# Nanobody variants against MazF1

The target is the endoribonuclease MazF1 from Rugosimonospora.

Target sequence: MVTGAARRGDAGGGPRSAEVRPISGRRSPHPRRGQVYWLDVPGVGRRPWLIVSADEINRTAELDHVVAVRVSTADRRRHLPTVVALGPGEPLSGSVLAGTVMQVRRDRFVELAGTLSPDVMSSVDIALRETLGLR

Starting nanobody, numbered sequentially along the chain: QVQLVESGGRLVQTGGSLRLSCAASGDTFSLPLVGWFRQAPGKEREFVAAIFWSDDSTYYADSVAGRFTISRDNAKNTVALQMNSLKPEDTAIYYCAAVLLGSSDLRYLYWGQGTQVTVSS

Predicted complex (target, then binder):
């Protein structure tokens, strides 16, 4: 068992409509593309992750995982095409690290931190294409 | 497959300094997060420090913040823990641990054998 808390070292329905078919009487949050969630990282504490999988995947309850990238709250900027800085109008400060693509279990997400603006998500789309070698 | 080997543990005096090293071999691009943990006799293993490979951001347990520094050397695939102002309560076996890339749980799946640090009063 790992114990201890970390410090930074020198961070919808009722309707059964076309998007989601939830089980009646249940409100299970499903992550949506563009949302940032807090996720507990053992020893480190809560860190933010951006959902980047398509919403078709995100609402498919039979899939245990979604695809996410890390959001860094440290001020470590790089001139990489895979890093997108977050401006003052966003729910978090820092940068999206689009190169950190990974699967994350749905049940690891603790709390919604916020939703990134469409402008930032357009930049994230470009950074993801660069990460994956897509045109 | 990743193998982790710690080194550098020894006996030091209170107030002294010590540098631990963790050498990683194998497929190191699968190491998104590397950390140090410690376990004193009769106690549970506890988190000490961690570093994310992607941006070198670092995190420390409250008990060591300001005294310990975690860093990495990409050329040698090593992670170091510089320990300053050591106290008797820092006495423990120190373990290097790594999270596997693609681990959806973000769990430390690879662990070294440990290196003993003893701080005498």
């Amino acid at each position: 068992m790992v114990t201890g808390a970390a410090r930074r070292g020198d961070a919808g329905g009722g309707p059964r409509s076309a998007e989601v078919r939830p089980i009646s009487g249940r409100r299970s949050p499903h992550p949506r593309r563009g949302q940032v969630y807090w996720l507990d990282v053992p020893g480190v504490g809560r860190r933010p992750w951006l959902i980047v999988s398509a919403d078709e995947i995100n609402r498919t309850a039979e899939l245990d995982h979604v695809v996410a990238v890390r959001v860094s709250t440290a001020d470590r900027r790089r001139h990489l095409p895979t890093v997108v800085a977050l401006g003052p109008g966003e729910p978090l400060s820092g940068s999206v690290l689009a190169g950190t693509v990974m699967q994350v279990r749905r049940d690891r997400f603790v709390e919604l931190a916020g939703t990134l603006s469409p402008d930032v998500m357009s930049s994230v789309d470009i950074a993801l294409r660069e990460t994956l070698g897509l045109r | 497959q990743v193998q982790l080997v710690e080194s550098g543990g020894r006996l030091v005096q209170t107030g002294g300094s010590l540098r631990l090293s963790c050498a990683a071999s194998g497929d190191t691009f699968s190491l998104p997060l590397v950390g140090w943990f410690r376990q004193a006799p009769g106690k549970e293993r506890e988190f000490v420090a961690a570093i994310f490979w992607s941006d070198d951001s670092t995190y420390y347990a409250d008990s060591v913040a300001g005294r310990f520094t975690i860093s990495r050397d990409n050329a040698k695939n090593t992670v170091a823990l510089q320990m300053n102002s050591l106290k008797p309560e820092d006495t423990a076996i120190y373990y290097c641990a790594a999270v596997l890339l693609g681990s959806s749980d973000l769990r430390y799946l690879y662990w070294g054998q440990g290196t003993q640090v003893t701080v005498s009063s």

All structures and binding effects described here are computed predictions, not experimental results.

## 1. D56Q

With D56Q in CDR2, the modelled interaction gets weaker. The binder's Asp56 makes a backbone hydrogen bond with target Arg76, whereas Gln56 only brushes the neighbouring Arg77. Framework Phe47 also loses contact with target Val44. An acid probably suits this arginine-bearing loop better than a neutral amide. The starting design remains the current lead.

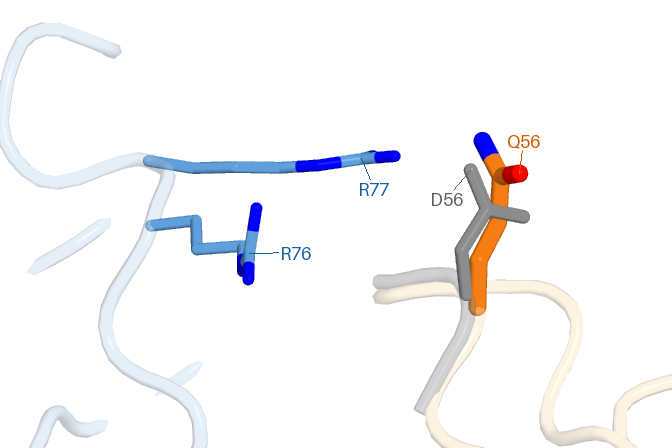
D56Q beside target Arg76 and Arg77, with the old side chain gray, the new one orange and target residues blue. Here and below, any dashes link polar atoms that lie close in one sampled model; some don't hold up in repeat predictions, and the text doesn't count them.

## 2. P32L/S104T/D105E

P32L/S104T/D105E is more likely to bind, by the model, and becomes the current lead. In CDR1, Pro32 has no lasting contact, but Leu32 rests against target Trp49 and Met102. In CDR3, Thr104 trades serine's hydrogen bond to target His65 for packing. Glu105 only grazes target Arg105 and Arg108, where aspartate has a salt bridge and a backbone hydrogen bond, respectively.

The framework also loses contacts with target Val2, Thr3 and Val44. New hydrophobic packing may outweigh these losses, though no change is tested alone.

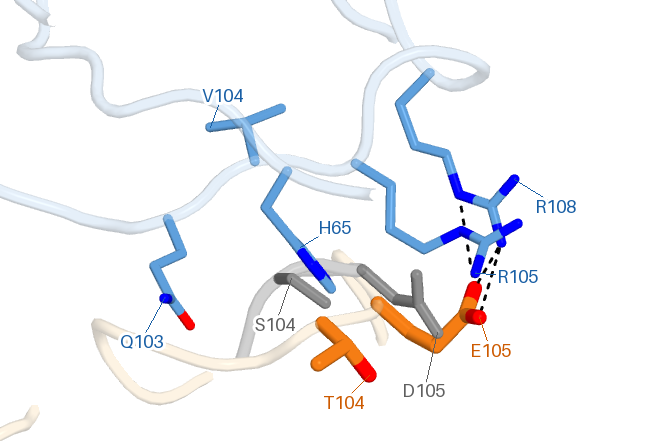
S104T and D105E near target His65, Arg105 and Arg108.

## 3. L32I/T104L/R107E

The modelled interaction weakens with L32I/T104L/R107E, so variant 2 stays the current lead. Ile32 keeps target Met102 but loses Trp49, while Leu104 adds target Gln103 to the His65 contact. CDR3 position 107 has no persistent contact as arginine or glutamate. Elsewhere, the binder's Glu105 and Leu106 gain packing against target Arg105 and Trp49, respectively. These mixed effects do not clearly explain the decline.

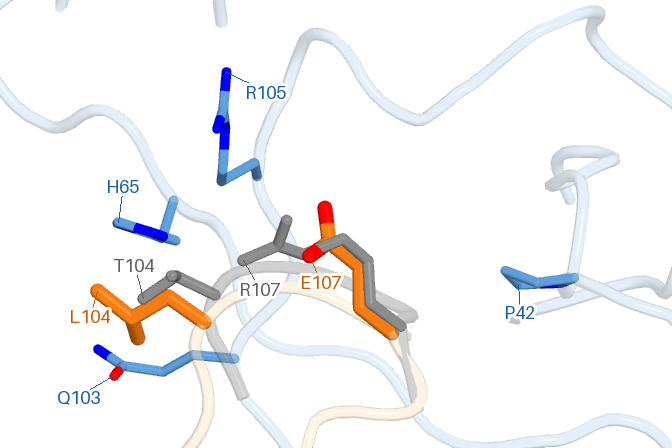
T104L and R107E with target Pro42, His65, Gln103 and Arg105.

## 4. A50W/D56Q

A50W/D56Q, both in CDR2, is far less likely to bind, by the model, and is set aside. No reliable binding arrangement emerges. In the current lead, the binder's Ala50 lightly touches target Val44, and Asp56 now forms a salt bridge with target Arg77. Tryptophan may be too bulky for the alanine's space, and glutamine removes the charge needed for that bridge.

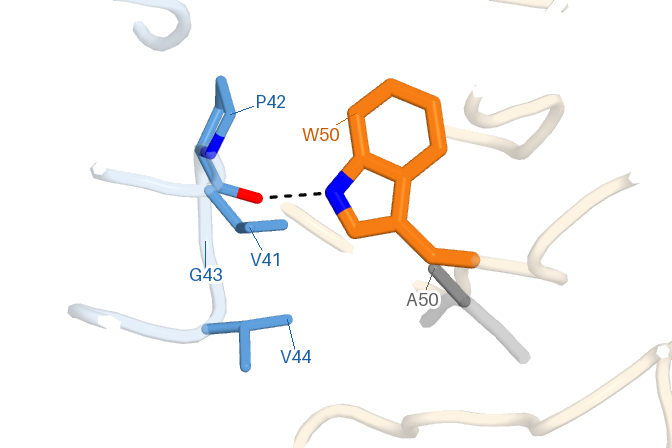
A50W beside target Val41, Pro42, Gly43 and Val44.

## 5. F52L/D56N/E105D

For F52L/D56N/E105D, the modelled interaction gets much weaker, and the binder cannot be placed with confidence. The current lead, which is kept, lays Phe52 of CDR2 against target Val44 and Arg70. Leucine lacks that flat ring, and Asn56 cannot form a salt bridge with target Arg77. Asp105 restores the starting residue where glutamate makes only light contact. The CDR2 changes are plausible causes, but their effects cannot be separated.

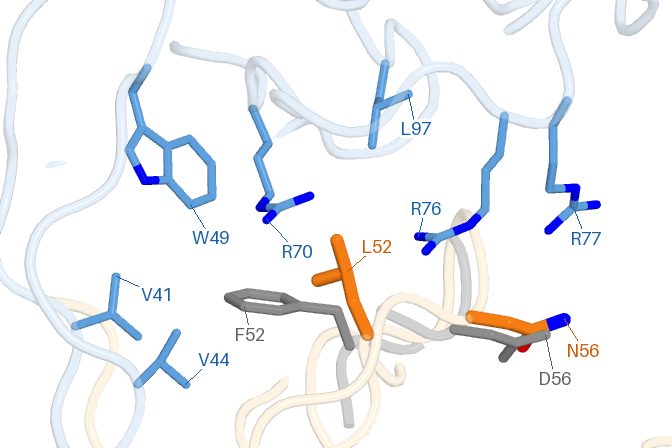
F52L and D56N with target Val44, Arg70, Arg76 and Arg77.

## 6. D56Y/L101V/E105K

D56Y/L101V/E105K makes the modelled interaction far weaker and is not carried forward. Tyr56 lies against target Arg77 and hydrogen-bonds to it, but the salt bridge is gone. In CDR3, Leu101's packing against target Thr100 gives way to faint contact with target Val101 and Met102. Lys105 finds no stable partner, perhaps repelled by target Arg105 and Arg108. The binder's Ser54 also loses its hydrogen bond to target Arg70. Removing two acids probably hurts against so basic a surface.

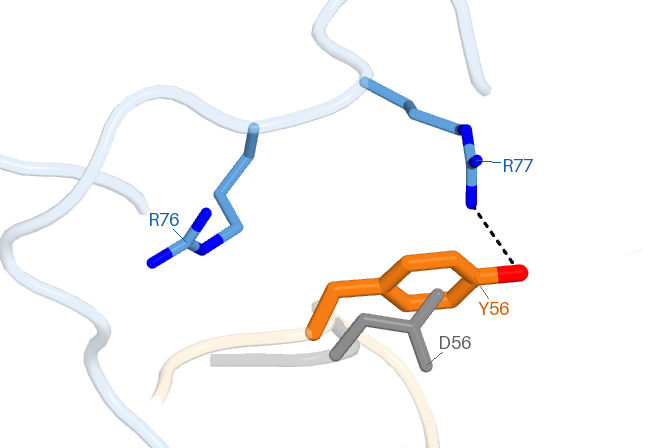
D56Y next to target Arg76 and Arg77.

## 7. F52H

F52H alone leaves the binder much less likely to bind, by the model, with no dependable pose. Histidine keeps an aromatic ring but is smaller and more polar than phenylalanine. It probably makes a poorer partner for target Val44 and Arg70, whose guanidinium group can lie favourably against a phenyl ring. The current lead keeps Phe52.

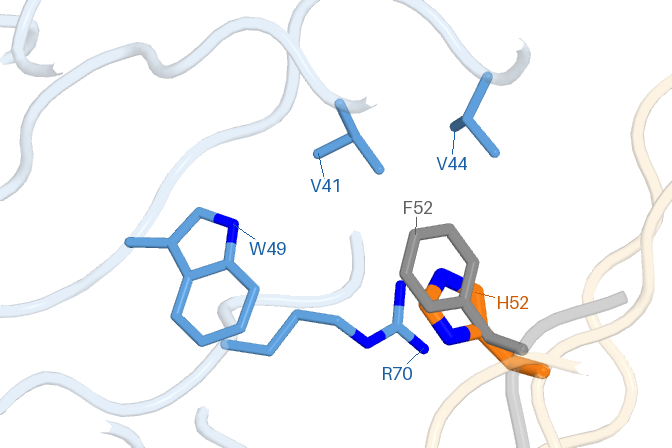
F52H among target Val41, Val44, Trp49 and Arg70.

## 8. Y108Q

Under Y108Q in CDR3, the modelled interaction becomes much weaker, and the binder's position is uncertain. Tyr108 rests against target Pro42, in a loop, and hydrogen-bonds to its backbone. Glutamine can also donate a hydrogen bond, so the ring's packing and reach seem to matter. Tyr108 stays in the current lead.

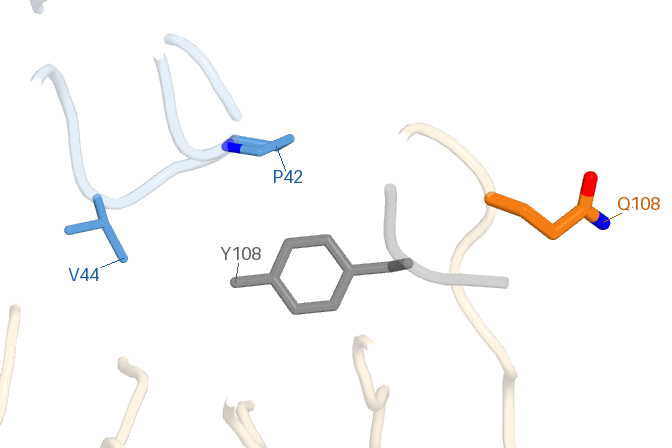
Y108Q near target Pro42 and Val44, with the variant laid onto the earlier design's pose.

## 9. A50V/F52K/L106P

By the model, A50V/F52K/L106P is far less likely to bind, and it is dropped. With no trustworthy pose, only the old contacts offer clues. Val50 adds bulk beside target Val44, and Lys52 puts a positive charge where the ring meets target Arg70. In CDR3, Pro106 constrains the backbone and removes a leucine that touches target Leu39 and Met102. Any of these could contribute.

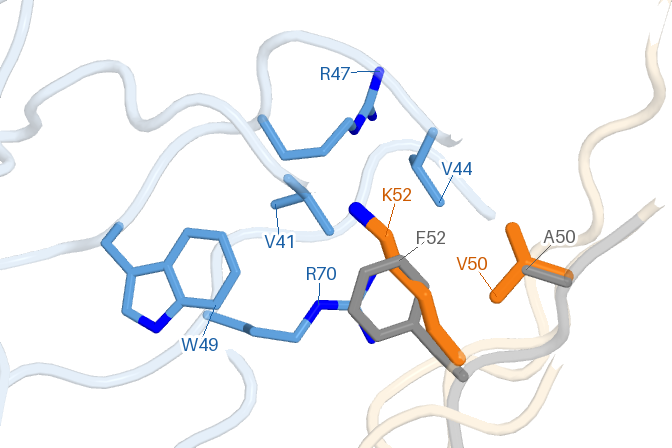
F52K and A50V near target Val44, Arg47 and Arg70, with the variant laid onto the earlier design's pose.

## 10. L106Y

The single change L106Y gives a much weaker modelled interaction, leaving variant 2 as the current lead. Tyr106 retains leucine's contacts with target Leu39 and Met102 and adds Trp49, so the contacts alone do not explain the result. A rigid ring with a polar hydroxyl may fit these hydrophobic strand residues less well than leucine does.

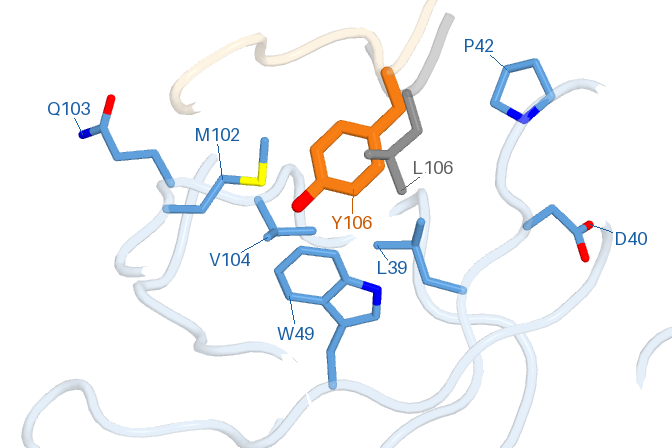
L106Y against target Leu39, Trp49 and Met102.

## 11. F52Y/S54F/T104Q

With F52Y/S54F/T104Q, the modelled interaction again gets far weaker, and the variant is discarded. Tyr52 keeps target Arg70 but loses Val44. Phe54, in CDR2, preserves the backbone hydrogen bond with target Arg77 but not serine's bond to Arg70. Gln104 leaves target His65 and only skims Gln103, Val104 and Arg105.

The binder shifts, bringing its Leu32 to target Thr100 and its Leu106 to target Trp49. These gains apparently fail to offset the losses.

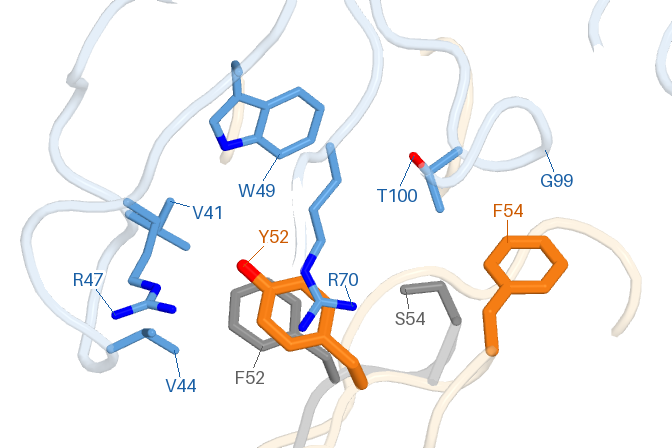
S54F and F52Y with target Val44, Arg70 and Thr100.

## 12. L33W/Y59V

L33W/Y59V is much less likely to bind, by the model, so the current lead stands. No convincing complex is predicted. In the lead, both Leu33 in CDR1 and Tyr59 in CDR2 contact target Val44, and the tyrosine also lies against target Arg47 and hydrogen-bonds to it. Tryptophan may crowd this spot, while valine lacks the tyrosine's length and hydroxyl.

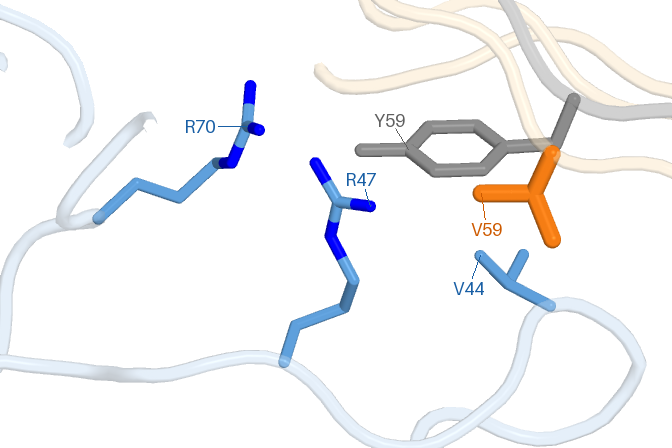
Y59V near target Val44, Arg47 and Arg70.

## 13. Y59F/G102R/L106G

Y59F/G102R/L106G greatly weakens the modelled interaction and is not kept. Phe59 still meets target Val44 and Arg47 but lacks the hydrogen bond. In CDR3, Arg102 trades glycine's light contact with target Met102 and Gln103 for equally light contact with His65 and Arg105. Gly106 gives up target Leu39 and Met102 and merely grazes Arg108.

The pose moves: the binder's Phe52 reaches target Val41 and its Asp55 reaches Thr100, but its Leu33 leaves Val44 and its Ser54 loses the bonds to Arg70 and Arg77. Lost packing and added positive charge may both contribute.

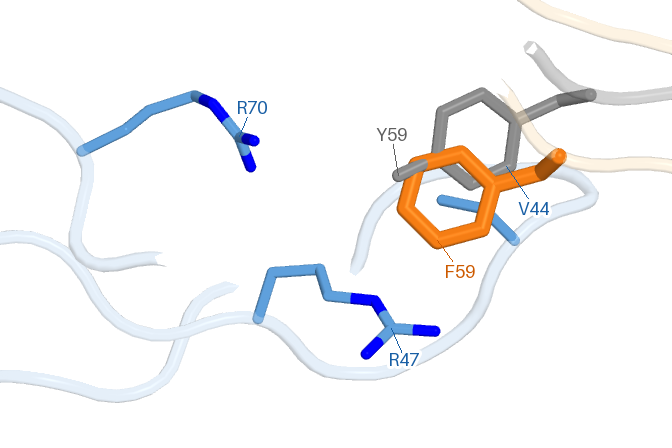
Y59F alongside target Val44, Arg47 and Arg70.

## 14. V99I/S103N

With V99I/S103N in CDR3, the modelled interaction gets stronger, and this variant becomes the current lead. Ile99 just reaches target Val41 and Pro42, where valine has no regular contact. Asn103 brushes target Met102, while serine brushes Gln103 too.

The clearer differences lie elsewhere. The binder's Thr104 now rests against target Gln103 and forms a backbone-to-backbone hydrogen bond with target Arg105. Framework Phe47 regains target Val44 as Leu33 loses it. Together, the changes may seat CDR3 better along the target strand.

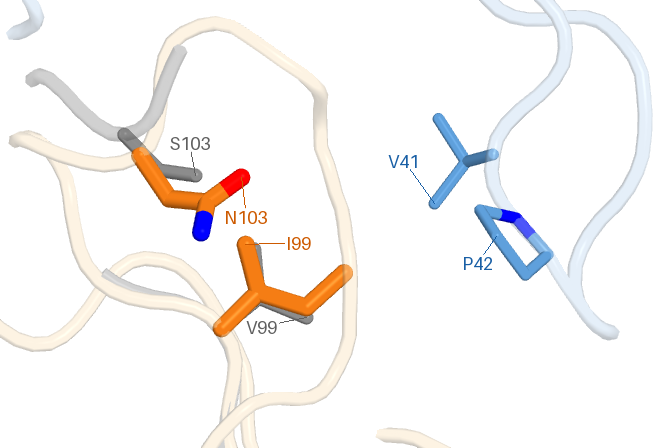
S103N and V99I with target Val41 and Pro42.

## 15. S54D

S54D makes the binder more likely to bind, by the model, and is kept. Serine's hydrogen bond to target Arg70 becomes a salt bridge, and the backbone hydrogen bond with target Arg77 persists. Asp54 also fits against Arg70 and target Thr100, hydrogen-bonding to the latter, while the binder's Tyr59 gains target Ala6. A short acid appears well matched to this positively charged site.

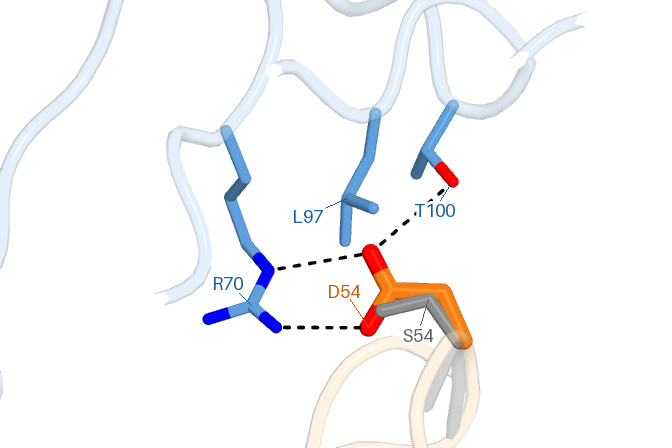
S54D beside target Arg70, Leu97 and Thr100, with the old binder laid onto the new pose.

## The final design and what the target favors

Variant 15 is the best design overall, carrying P32L/S54D/V99I/S103N/S104T/D105E. Its modelled interaction is far stronger than the starting design's, and its interface is predicted with confidence.

Final sequence: QVQLVESGGRLVQTGGSLRLSCAASGDTFSLLLVGWFRQAPGKEREFVAAIFWDDDSTYYADSVAGRFTISRDNAKNTVALQMNSLKPEDTAIYYCAAILLGNTELRYLYWGQGTQVTVSS

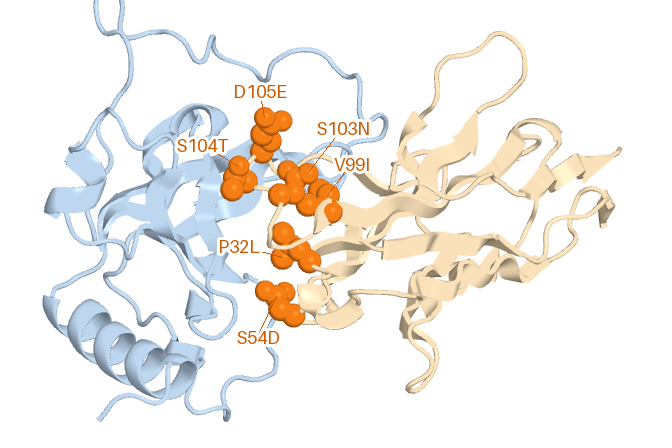
The final complex, with the target pale blue, the binder pale orange and side chains that differ from the start as orange spheres.

The predictions favor a run of acids in CDR2. The binder's Asp54 and Asp55 form salt bridges with target Arg70, and its Asp56 forms one with target Arg77. They also favor aromatic side chains nearby: Phe52 against target Arg70, Tyr59 against target Val44 and Arg47, and Tyr108 against target Pro42.

Leucines at binder positions 32, 101 and 106 cover the hydrophobic patch of target Leu39, Trp49 and Met102. The binder's Thr104 and Glu105 add backbone hydrogen bonds with target Arg105 and Arg108, respectively.

Single changes argue against histidine at binder position 52, glutamine at 56 or 108, and tyrosine at 106. Combined changes suggest, less firmly, avoiding bulk at 33, 50 and 54, loss of the tyrosine at 59, and new positive charge facing the target's arginines.